# Fitting an antibody to a charged helix on a Thermotoga DUF2007 protein

This site mixes glutamates and lysines with exposed hydrophobic side chains, beside a charged tail. A binder has to cover the greasy parts without stranding a charge. The target is a DUF2007 domain-containing protein from an unclassified Thermotoga, and the binder is an antibody Fv. Every structure and binding outcome here comes from computation, not measurement.

Target: MGWKVLIETDKVKAAFIESMLRNEGIPFVEKSTNMTPVIFGSGGSVKILVPEDKLEEAKKILEEGIKDD

Starting Fv: VH: QVQLQQPGAELVKPGASVKLSCKASGYTFTNYVINWVKQRPGQGLEWIGNVLPIFELTNYNEKFKNKATLTVDTSSSTAYMQLSSLTSDDSAFYYCVRSDKSGQYYWGQGTLVTVSA VL: EIVMTQAAPSVPVTPGESVSISCRSSKSLVSFNGEQRLNWFLQRPGQSPQLLIYRVSNRASGVPDRFSGSGSETAFTLRTSRVEAEDVGVYYCMQTAQLEHTFGSGTKLELK

In silico complex, binder last:
Amino acid sequence: MGWKVLIETDKVKAAFIESMLRNEGIPFVEKSTNMTPVIFGSGGSVKILVPEDKLEEAKKILEEGIKDD
Amino acid sequence: QVQLQQPGAELVKPGASVKLSCKASGYTFTNYVINWVKQRPGQGLEWIGNVLPIFELTNYNEKFKNKATLTVDTSSSTAYMQLSSLTSDDSAFYYCVRSDKSGQYYWGQGTLVTVSA
Amino acid sequence: EIVMTQAAPSVPVTPGESVSISCRSSKSLVSFNGEQRLNWFLQRPGQSPQLLIYRVSNRASGVPDRFSGSGSETAFTLRTSRVEAEDVGVYYCMQTAQLEHTFGSGTKLELK
Repeated sequence: MGWKVLIETDKVKAAFIESMLRNEGIPFVEKSTNMTPVIFGSGGSVKILVPEDKLEEAKKILEEGIKDD
Repeated sequence: QVQLQQPGAELVKPGASVKLSCKASGYTFTNYVINWVKQRPGQGLEWIGNVLPIFELTNYNEKFKNKATLTVDTSSSTAYMQLSSLTSDDSAFYYCVRSDKSGQYYWGQGTLVTVSA
Repeated sequence: EIVMTQAAPSVPVTPGESVSISCRSSKSLVSFNGEQRLNWFLQRPGQSPQLLIYRVSNRASGVPDRFSGSGSETAFTLRTSRVEAEDVGVYYCMQTAQLEHTFGSGTKLELK
């Protein structure tokens, strides 16, 4: 079983996404893309990876996890 | 109060492209999925794809993957669908539709695209 | 891809009758969290579609209680218990269990 990139985003959005995945019981791994800090400033970006067989479910959680107004 | 404004009609030539707009108001644009739906006159509904603006996350019906491109402009609260390489088979109503987790669906009035030489 | 089949293209009705419209999916619509993502829409002549039922059996806001939905996994039914003239139009089921959503072919409810 392999791991696939769900999304690459900033740390704030990543924390939100990880909370959604955790709440639904989807395993994930965060990888820093902090290879050249100067390029990304203080924030940098991260990749969120999920198991290959959970990728569509994870995307569905993101689609459906929108907060109501 | 949720509104999705679409132009009423677009007349385009075969082989050209068209970019259809869907201007949203009455809600926080970035937080809700916009779906696009095709309906040829007198025929059924076809789901084209959707976009979640906050993450720019798109999903497409495989049939439309090489026909439609979905984008957003969050500064103007507007979703766009570009249709490329137009043929007469693309003549149809195209709806934008906001959906949410609670099960609500808000439909635009639709844009009638006519592809004519 | 999940194919949604509505076997009846039209159903003639008399006002006051009870009517059932069927929809079948090629795969289970049960999601990872146990919810079944099957919706029903009505498109009246000359209008945009409107949501009637979401997640199998939940009525959308403003929808009369004569409309109800039922079903499980791959077989779903929309029922209206006392058809009124305003109920004529085309009824579509739609699955949102997968990222690629699909509509059924539609069932037209017509007055006899």

Numbering is sequential along each chain. Each step modifies the incumbent, the best design so far.

## Step 1

Heavy-chain F55P/K101F comes with light-chain T96V/H101D. On the heavy chain, F55 in CDR-H2 covers target I7, K13, F16 and I17, and K101 touches target E64. On the light chain, T96 makes a backbone hydrogen bond with target K60, and H101 grazes target K60 and E63.

Predicted binding suffers, and no reliable pose emerges. Losing the aromatic ring over a hydrophobic patch is a plausible cause, though nothing isolates it.

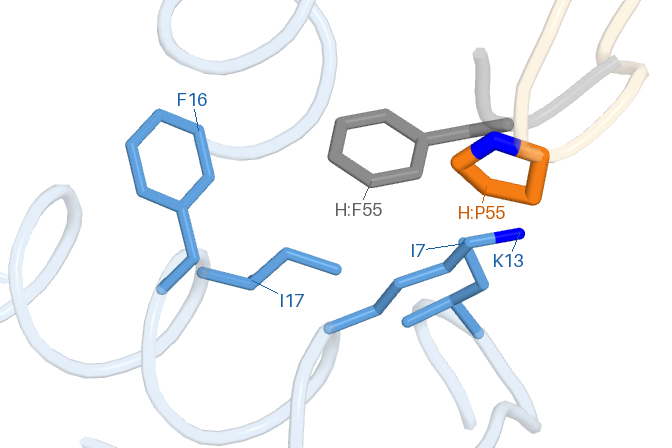
Heavy-chain F55P laid onto the earlier pose near target I7, K13, F16 and I17, with the old side chain gray, the new orange and the target blue. Throughout, dashed lines are the polar contacts of just the one model drawn; only those that persist from model to model count as bonds in the text.

## Step 2

Heavy-chain N50R replaces a hydrogen-bond partner of target E63, while light-chain T96E alters the CDR-L3 residue bonded to target K60.

Grafting these onto the incumbent loosens its predicted grip. The charges look complementary, but the pose is too uncertain to read. The longer side chains may not fit.

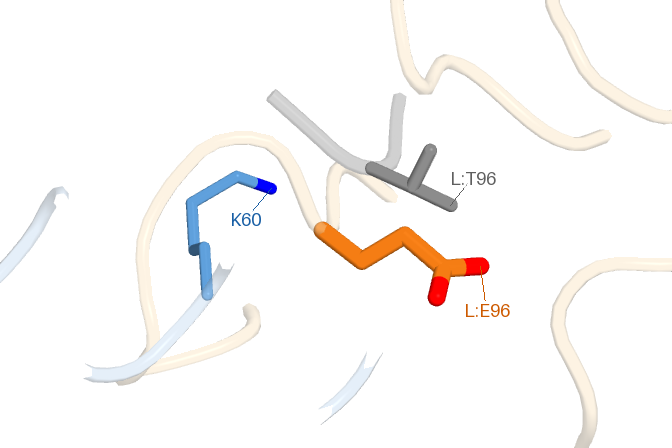
Light-chain T96E beside target K60.

## Step 3

Heavy-chain Y27K/L52N joins light-chain H101D. Y27 in CDR-H1 has no stable contact, L52 rests against target I66, and H101 skims target K60 and E63.

Bearing these substitutions, the binder has about the same predicted strength, so the incumbent stays. K27 reaches target D68, and N52 bonds to the target L62 backbone. D101 forms a salt bridge with target K60 but sits near the like-charged E63, so gains and costs may cancel.

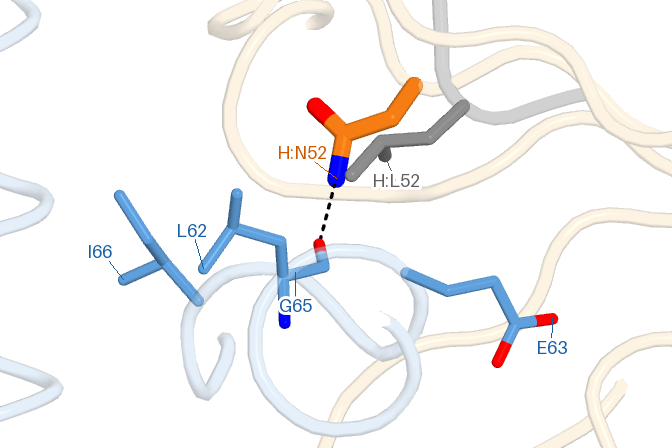
Heavy-chain L52N among target L62, E63, G65 and I66.

## Step 4

Heavy-chain Y27K, at a position without lasting contact, is paired with light-chain T96D, at the backbone bond to target K60.

Predicted binding improves greatly, and this becomes the incumbent. D96 keeps that bond, while K27 only brushes target D68. Heavy-chain V33 gains target I66 and K67. A short acid near the lysine may suit better than step 2's glutamate, but neither is tested alone.

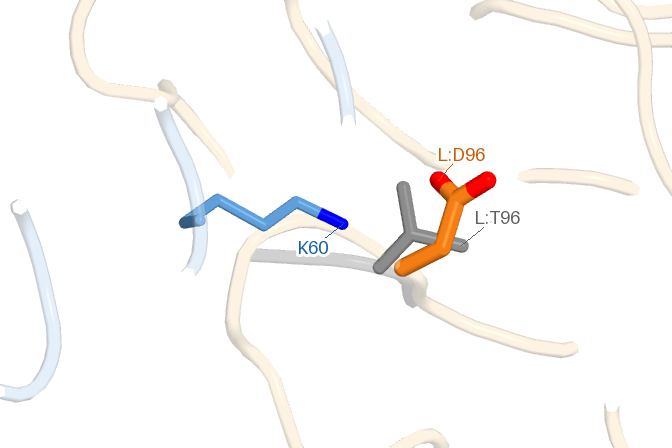
Light-chain T96D beside target K60.

## Step 5

Heavy-chain Y32N/D100N accompanies light-chain F32Y. Heavy-chain Y32 grazes target I66 and D68, and D100 in CDR-H3 lies near target D69. Light-chain F32 in CDR-L1 spans target E24, E57, K60, I61 and E64.

Adding these tightens the predicted grip, and all are kept. N32 skims target I66, and the tyrosine retains most of the phenylalanine's contacts. N100 removes a like-charge pairing with the target's tail, which may explain the gain.

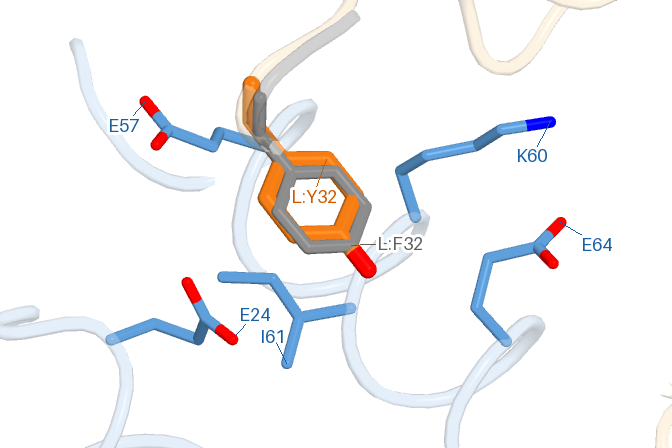
Light-chain F32Y against target E24, E57, K60, I61 and E64.

## Step 6

Heavy-chain K27Y/S99T comes with light-chain Y32F/D96T. K27 and S99 hydrogen-bond to the target D69 backbone and K67, respectively. Y32 covers target E24, E57, K60 and I61, and D96 bonds to target K60.

This variant is predicted to bind much less strongly. Both heavy-chain bonds vanish, and F32 loses target E24. T96 keeps the backbone bond, so any advantage of aspartate probably lies in its charge.

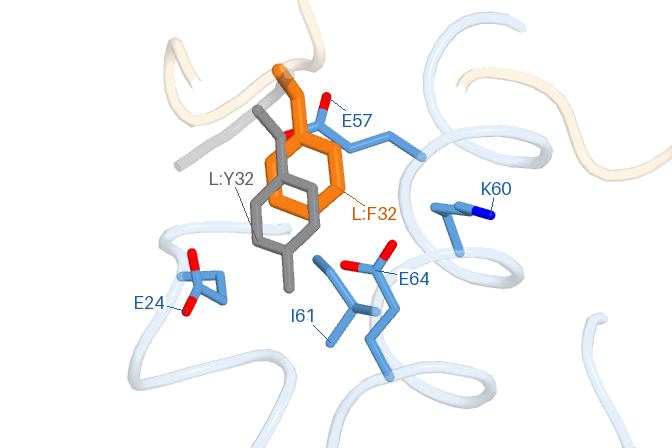
Light-chain Y32F near target E24, E57, K60 and I61.

## Step 7

Heavy-chain F55W joins light-chain R37K/Q98L/L99A. F55 covers the target patch from I7 to M20, plus L62 and I66. R37 forms a salt bridge with target E64, Q98 grazes target K60, and L99 touches target K59.

Modelled binding suffers. K37 keeps the bridge, and L98 and A99 reach target E56. W55 bonds to the target L62 backbone but loses I7 and I66, suggesting that the bigger ring fits less well.

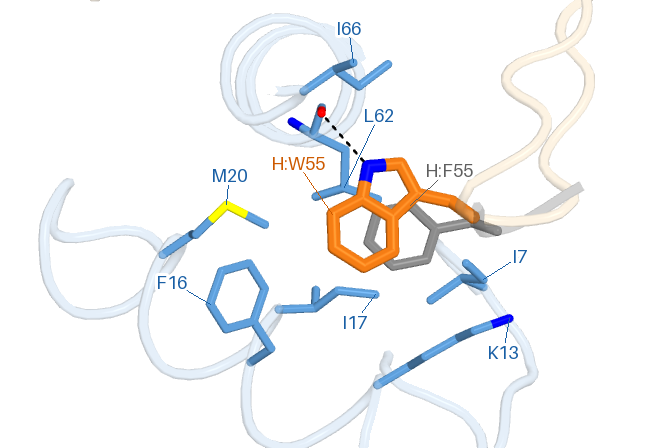
Heavy-chain F55W near target I7, F16, I17, M20, L62 and I66.

## Step 8

Heavy-chain K27Y/S99D is combined with light-chain Q98K/H101Y. K27 bonds to the target D69 backbone and S99 to target K67. Q98 and H101 skim target K60, and H101 also target E63.

Grafting these on improves the predicted grip, giving a new incumbent. D99 forms a salt bridge with target K67, Y101 hydrogen-bonds to target E63, and heavy-chain N31 and N32 bond to target D68. These likely outweigh the lost K27 bond. K98 remains peripheral.

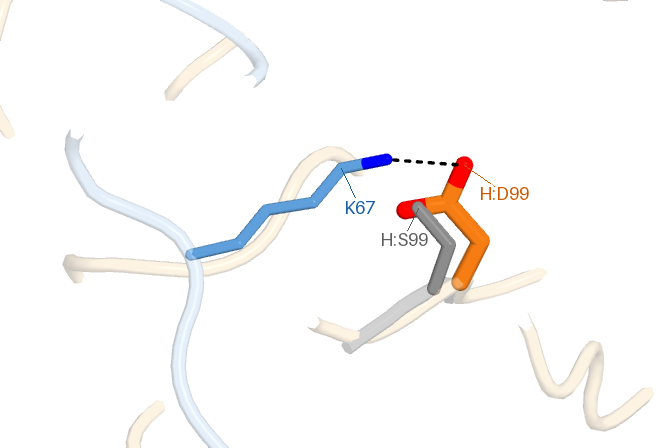
Heavy-chain S99D beside target K67.

## Step 9

Heavy-chain N32Y/L52V/D99S replaces the residues that bond to target D68, cover target L62 and I66, and pair with target K67, respectively.

So altered, the binder is predicted to hold far more weakly. Y32 and S99 make no stable contact, and V52 touches target E63 instead. Releasing the tail and uncovering hydrophobic surface could both contribute.

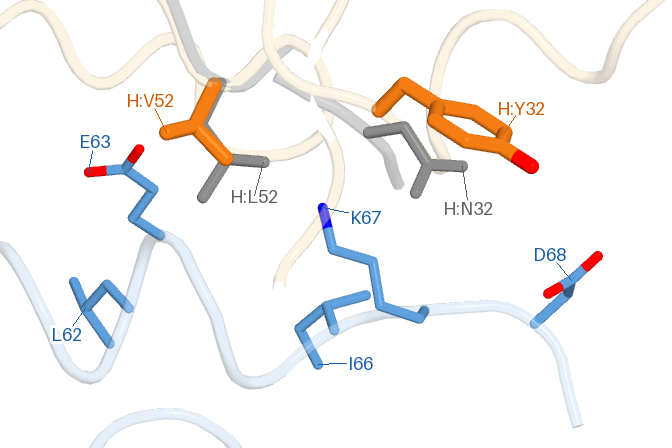
Heavy-chain L52V and N32Y near target L62, E63, I66, K67 and D68.

## Step 10

Heavy-chain I54L/K101T comes with light-chain Y32F/R37F. I54 touches target I66 and makes a backbone bond with target K13, while K101 lies along target K67 and D68. Y32 covers the target surface around I61, and R37 pairs with target E64.

Predicted binding suffers badly, with no trustworthy pose. Phenylalanine cannot replace the E64 salt bridge, which is one possible cause.

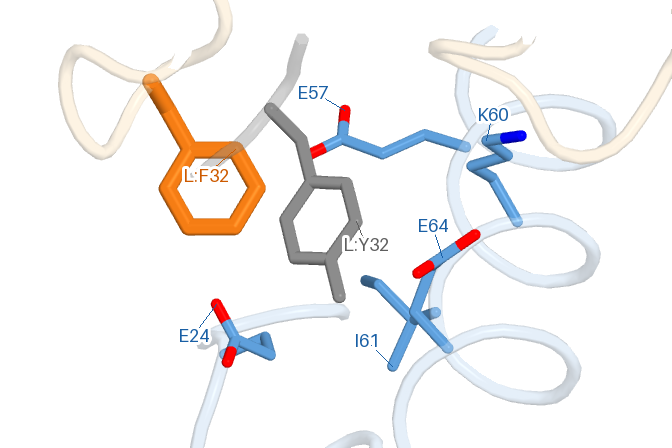
Light-chain Y32F laid onto the earlier pose near target E24, E57, K60, I61 and E64.

## Step 11

Heavy-chain N32Y/I54L/L57F joins light-chain Y101H. N32 bonds to target D68, I54 meets target K13 and I66, L57 touches target K59 and L62, and Y101 bonds to target E63.

Introducing these sharply loosens the predicted grip. L54, F57 and H101 preserve those contacts, but Y32 lets go, and heavy-chain N31 also loses its bond to target D68. That implicates the tail.

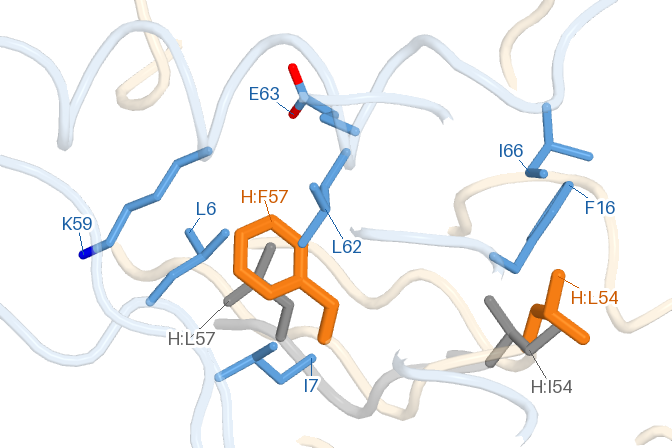
Heavy-chain L57F and I54L near target I7, F16, K59, L62 and I66.

## Step 12

Heavy-chain T58V and light-chain K98G change residues that only brush target K59 and K60, respectively.

Bearing both, the binder has roughly unchanged predicted strength, and the incumbent stays. V58 makes no lasting contact, G98 gains a backbone bond with target K60, and heavy-chain N50 loses its bond to target E63. Neither substituted side chain seems important.

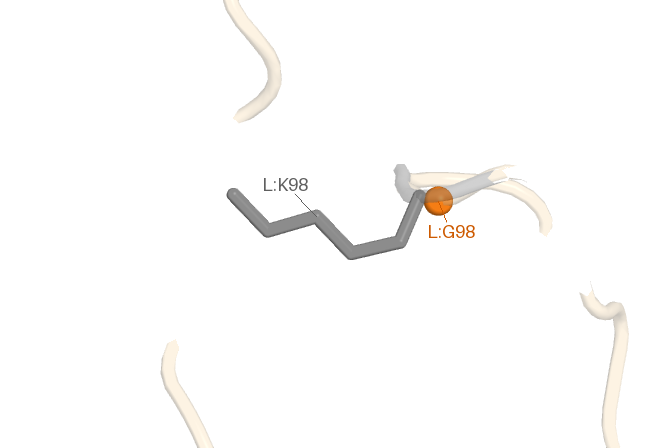
Light-chain K98G, with no target residue close enough to draw.

## Step 13

Heavy-chain V33K/L52Y/D99N replaces the residues touching target E63, target L62 and I66, and target K67, respectively.

Computed binding suffers. K33 forms a salt bridge with target E63 but approaches the like-charged K60. Y52 shifts to target E63, N99 loses contact, and the heavy-chain N31 and N32 bonds to target D68 disappear. The new bridge apparently cannot repay these losses.

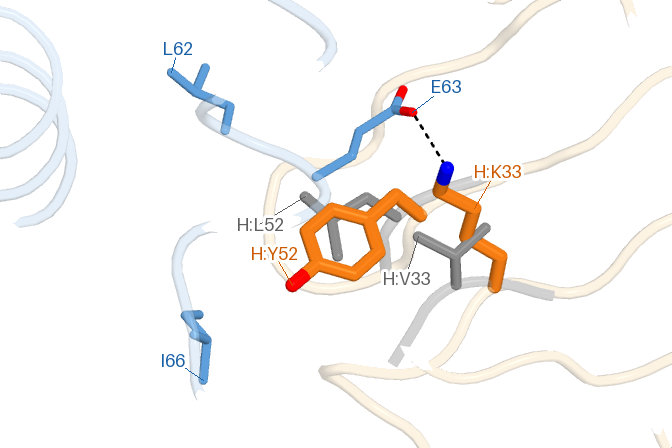
Heavy-chain L52Y and V33K near target L62, E63 and I66.

## Step 14

Heavy-chain N31D/L57F accompanies light-chain Y32I/L99P. N31 bonds to target D68, and L57 touches target K59 and L62. Y32 spans target E24, E57, K60, I61 and E64, and L99 meets target E56 and K59.

Grafting these on greatly weakens the predicted grip. F57 adds target L6 and I7, but I32 loses target E24 and E64, and P99 makes only glancing contact. D31 faces target D68, so repulsion probably contributes.

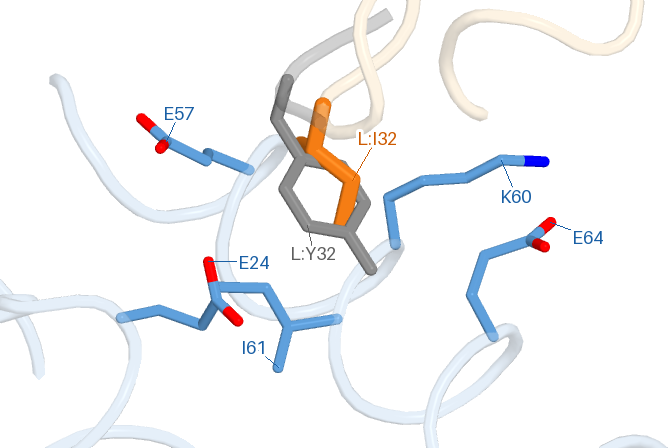
Light-chain Y32I near target E24, E57, K60, I61 and E64.

## Step 15

Heavy-chain N59H alters a hydrogen-bond partner of target E63. Light-chain Y32R/L99T replaces the ring over target I61 and its charged neighbors, and the leucine against target E56 and K59.

This binder is predicted to bind less strongly. R32 forms salt bridges with target E24 and E57, H59 bonds to target E56 and K59, and T99 to target E56. The contacts do not readily explain the decline, though exposed polar pairs often gain little over hydration.

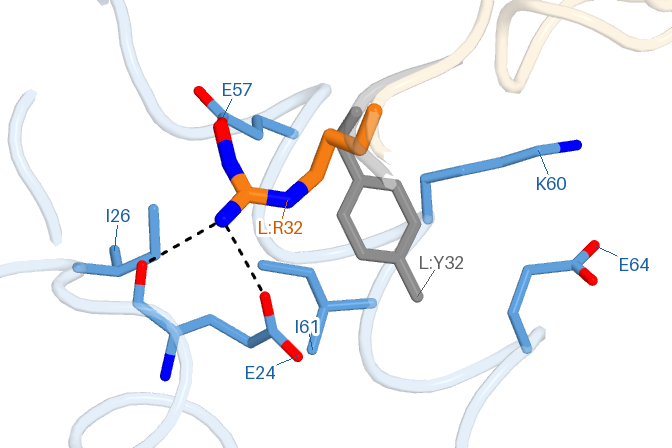
Light-chain Y32R near target E24, E57, K60, I61 and E64.

## Step 16

Heavy-chain L52V joins light-chain R37N/L99P. L52 covers target L62 and I66, R37 pairs with target E64, and L99 touches target E56 and K59.

Predicted binding suffers heavily. V52 touches target E63 and I66 but misses L62, N37 merely skims target K60, and P99 retains only target E56. Shorter reach and the lost salt bridge are likely costs.

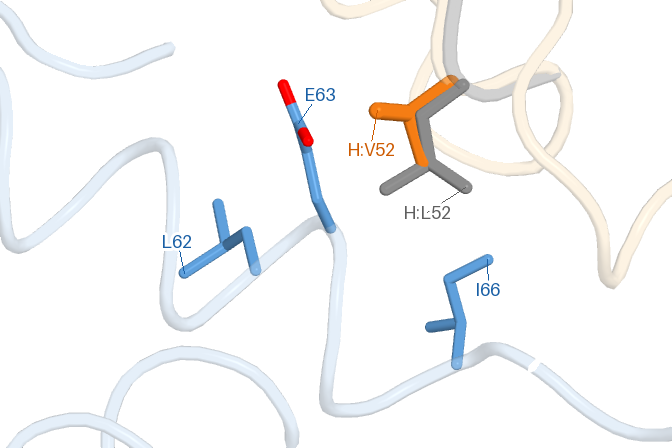
Heavy-chain L52V near target L62, E63 and I66.

## Step 17

Heavy-chain D99S changes the salt-bridge partner of target K67. Light-chain L29V alters a CDR-L1 residue without stable target contact.

Grafting the pair onto the incumbent markedly loosens its predicted grip. Neither new residue holds the target, and heavy-chain N31 and N32 lose bonds to target D68. D99 probably helps anchor the tail, although V29 could disturb its own loop.

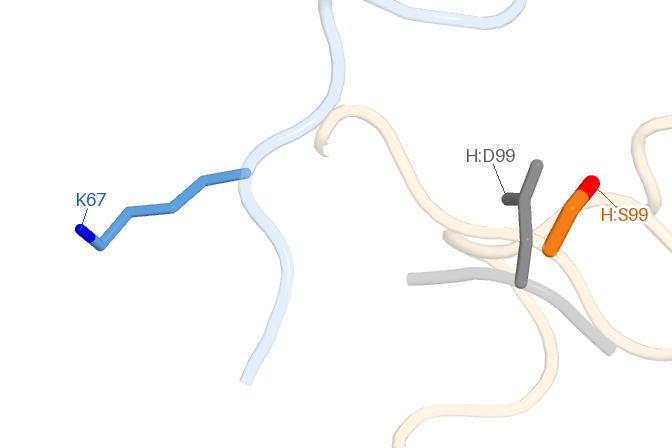
Heavy-chain D99S beside target K67.

## What this target wants

The best design is that of step 8, carrying heavy-chain Y32N/S99D/D100N and light-chain F32Y/T96D/Q98K/H101Y. Its predicted binding is far better than the start's, and its modelled interface is moderately confident.

Final Fv: VH: QVQLQQPGAELVKPGASVKLSCKASGYTFTNNVINWVKQRPGQGLEWIGNVLPIFELTNYNEKFKNKATLTVDTSSSTAYMQLSSLTSDDSAFYYCVRDNKSGQYYWGQGTLVTVSA VL: EIVMTQAAPSVPVTPGESVSISCRSSKSLVSYNGEQRLNWFLQRPGQSPQLLIYRVSNRASGVPDRFSGSGSETAFTLRTSRVEAEDVGVYYCMQDAKLEYTFGSGTKLELK

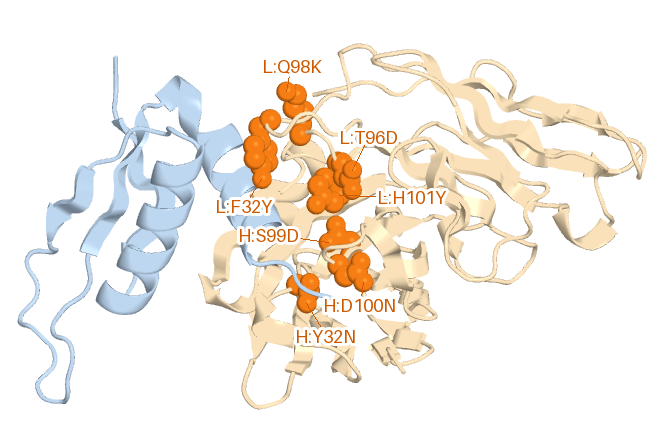
The final complex, with the target pale blue, the binder pale orange and side chains that differ from the start as orange spheres.

Most substitutions come in groups, so individual preferences are inferences. At the target's tail, the predictions favor an acid at heavy-chain 99 for K67, small neutral amides at heavy-chain 31 and 32 for D68, and a neutral heavy-chain 100. For the hydrophobic surface around target I7, F16, I17, M20, L62 and I66, they favor heavy-chain L52, I54 and F55.

Along the target's charged helix, they favor light-chain D96 near K60, R37 paired with E64, Y32 across I61 and L99 against E56 and K59. Target E63 takes neutral hydrogen-bond donors from heavy-chain N50 and N59 and light-chain Y101.

The predictions argue against acids facing target D68 or D69, resizing heavy-chain L52 or F55, and giving up the target K67 or E64 salt bridges. Extra salt bridges elsewhere are no guarantee of better predicted binding.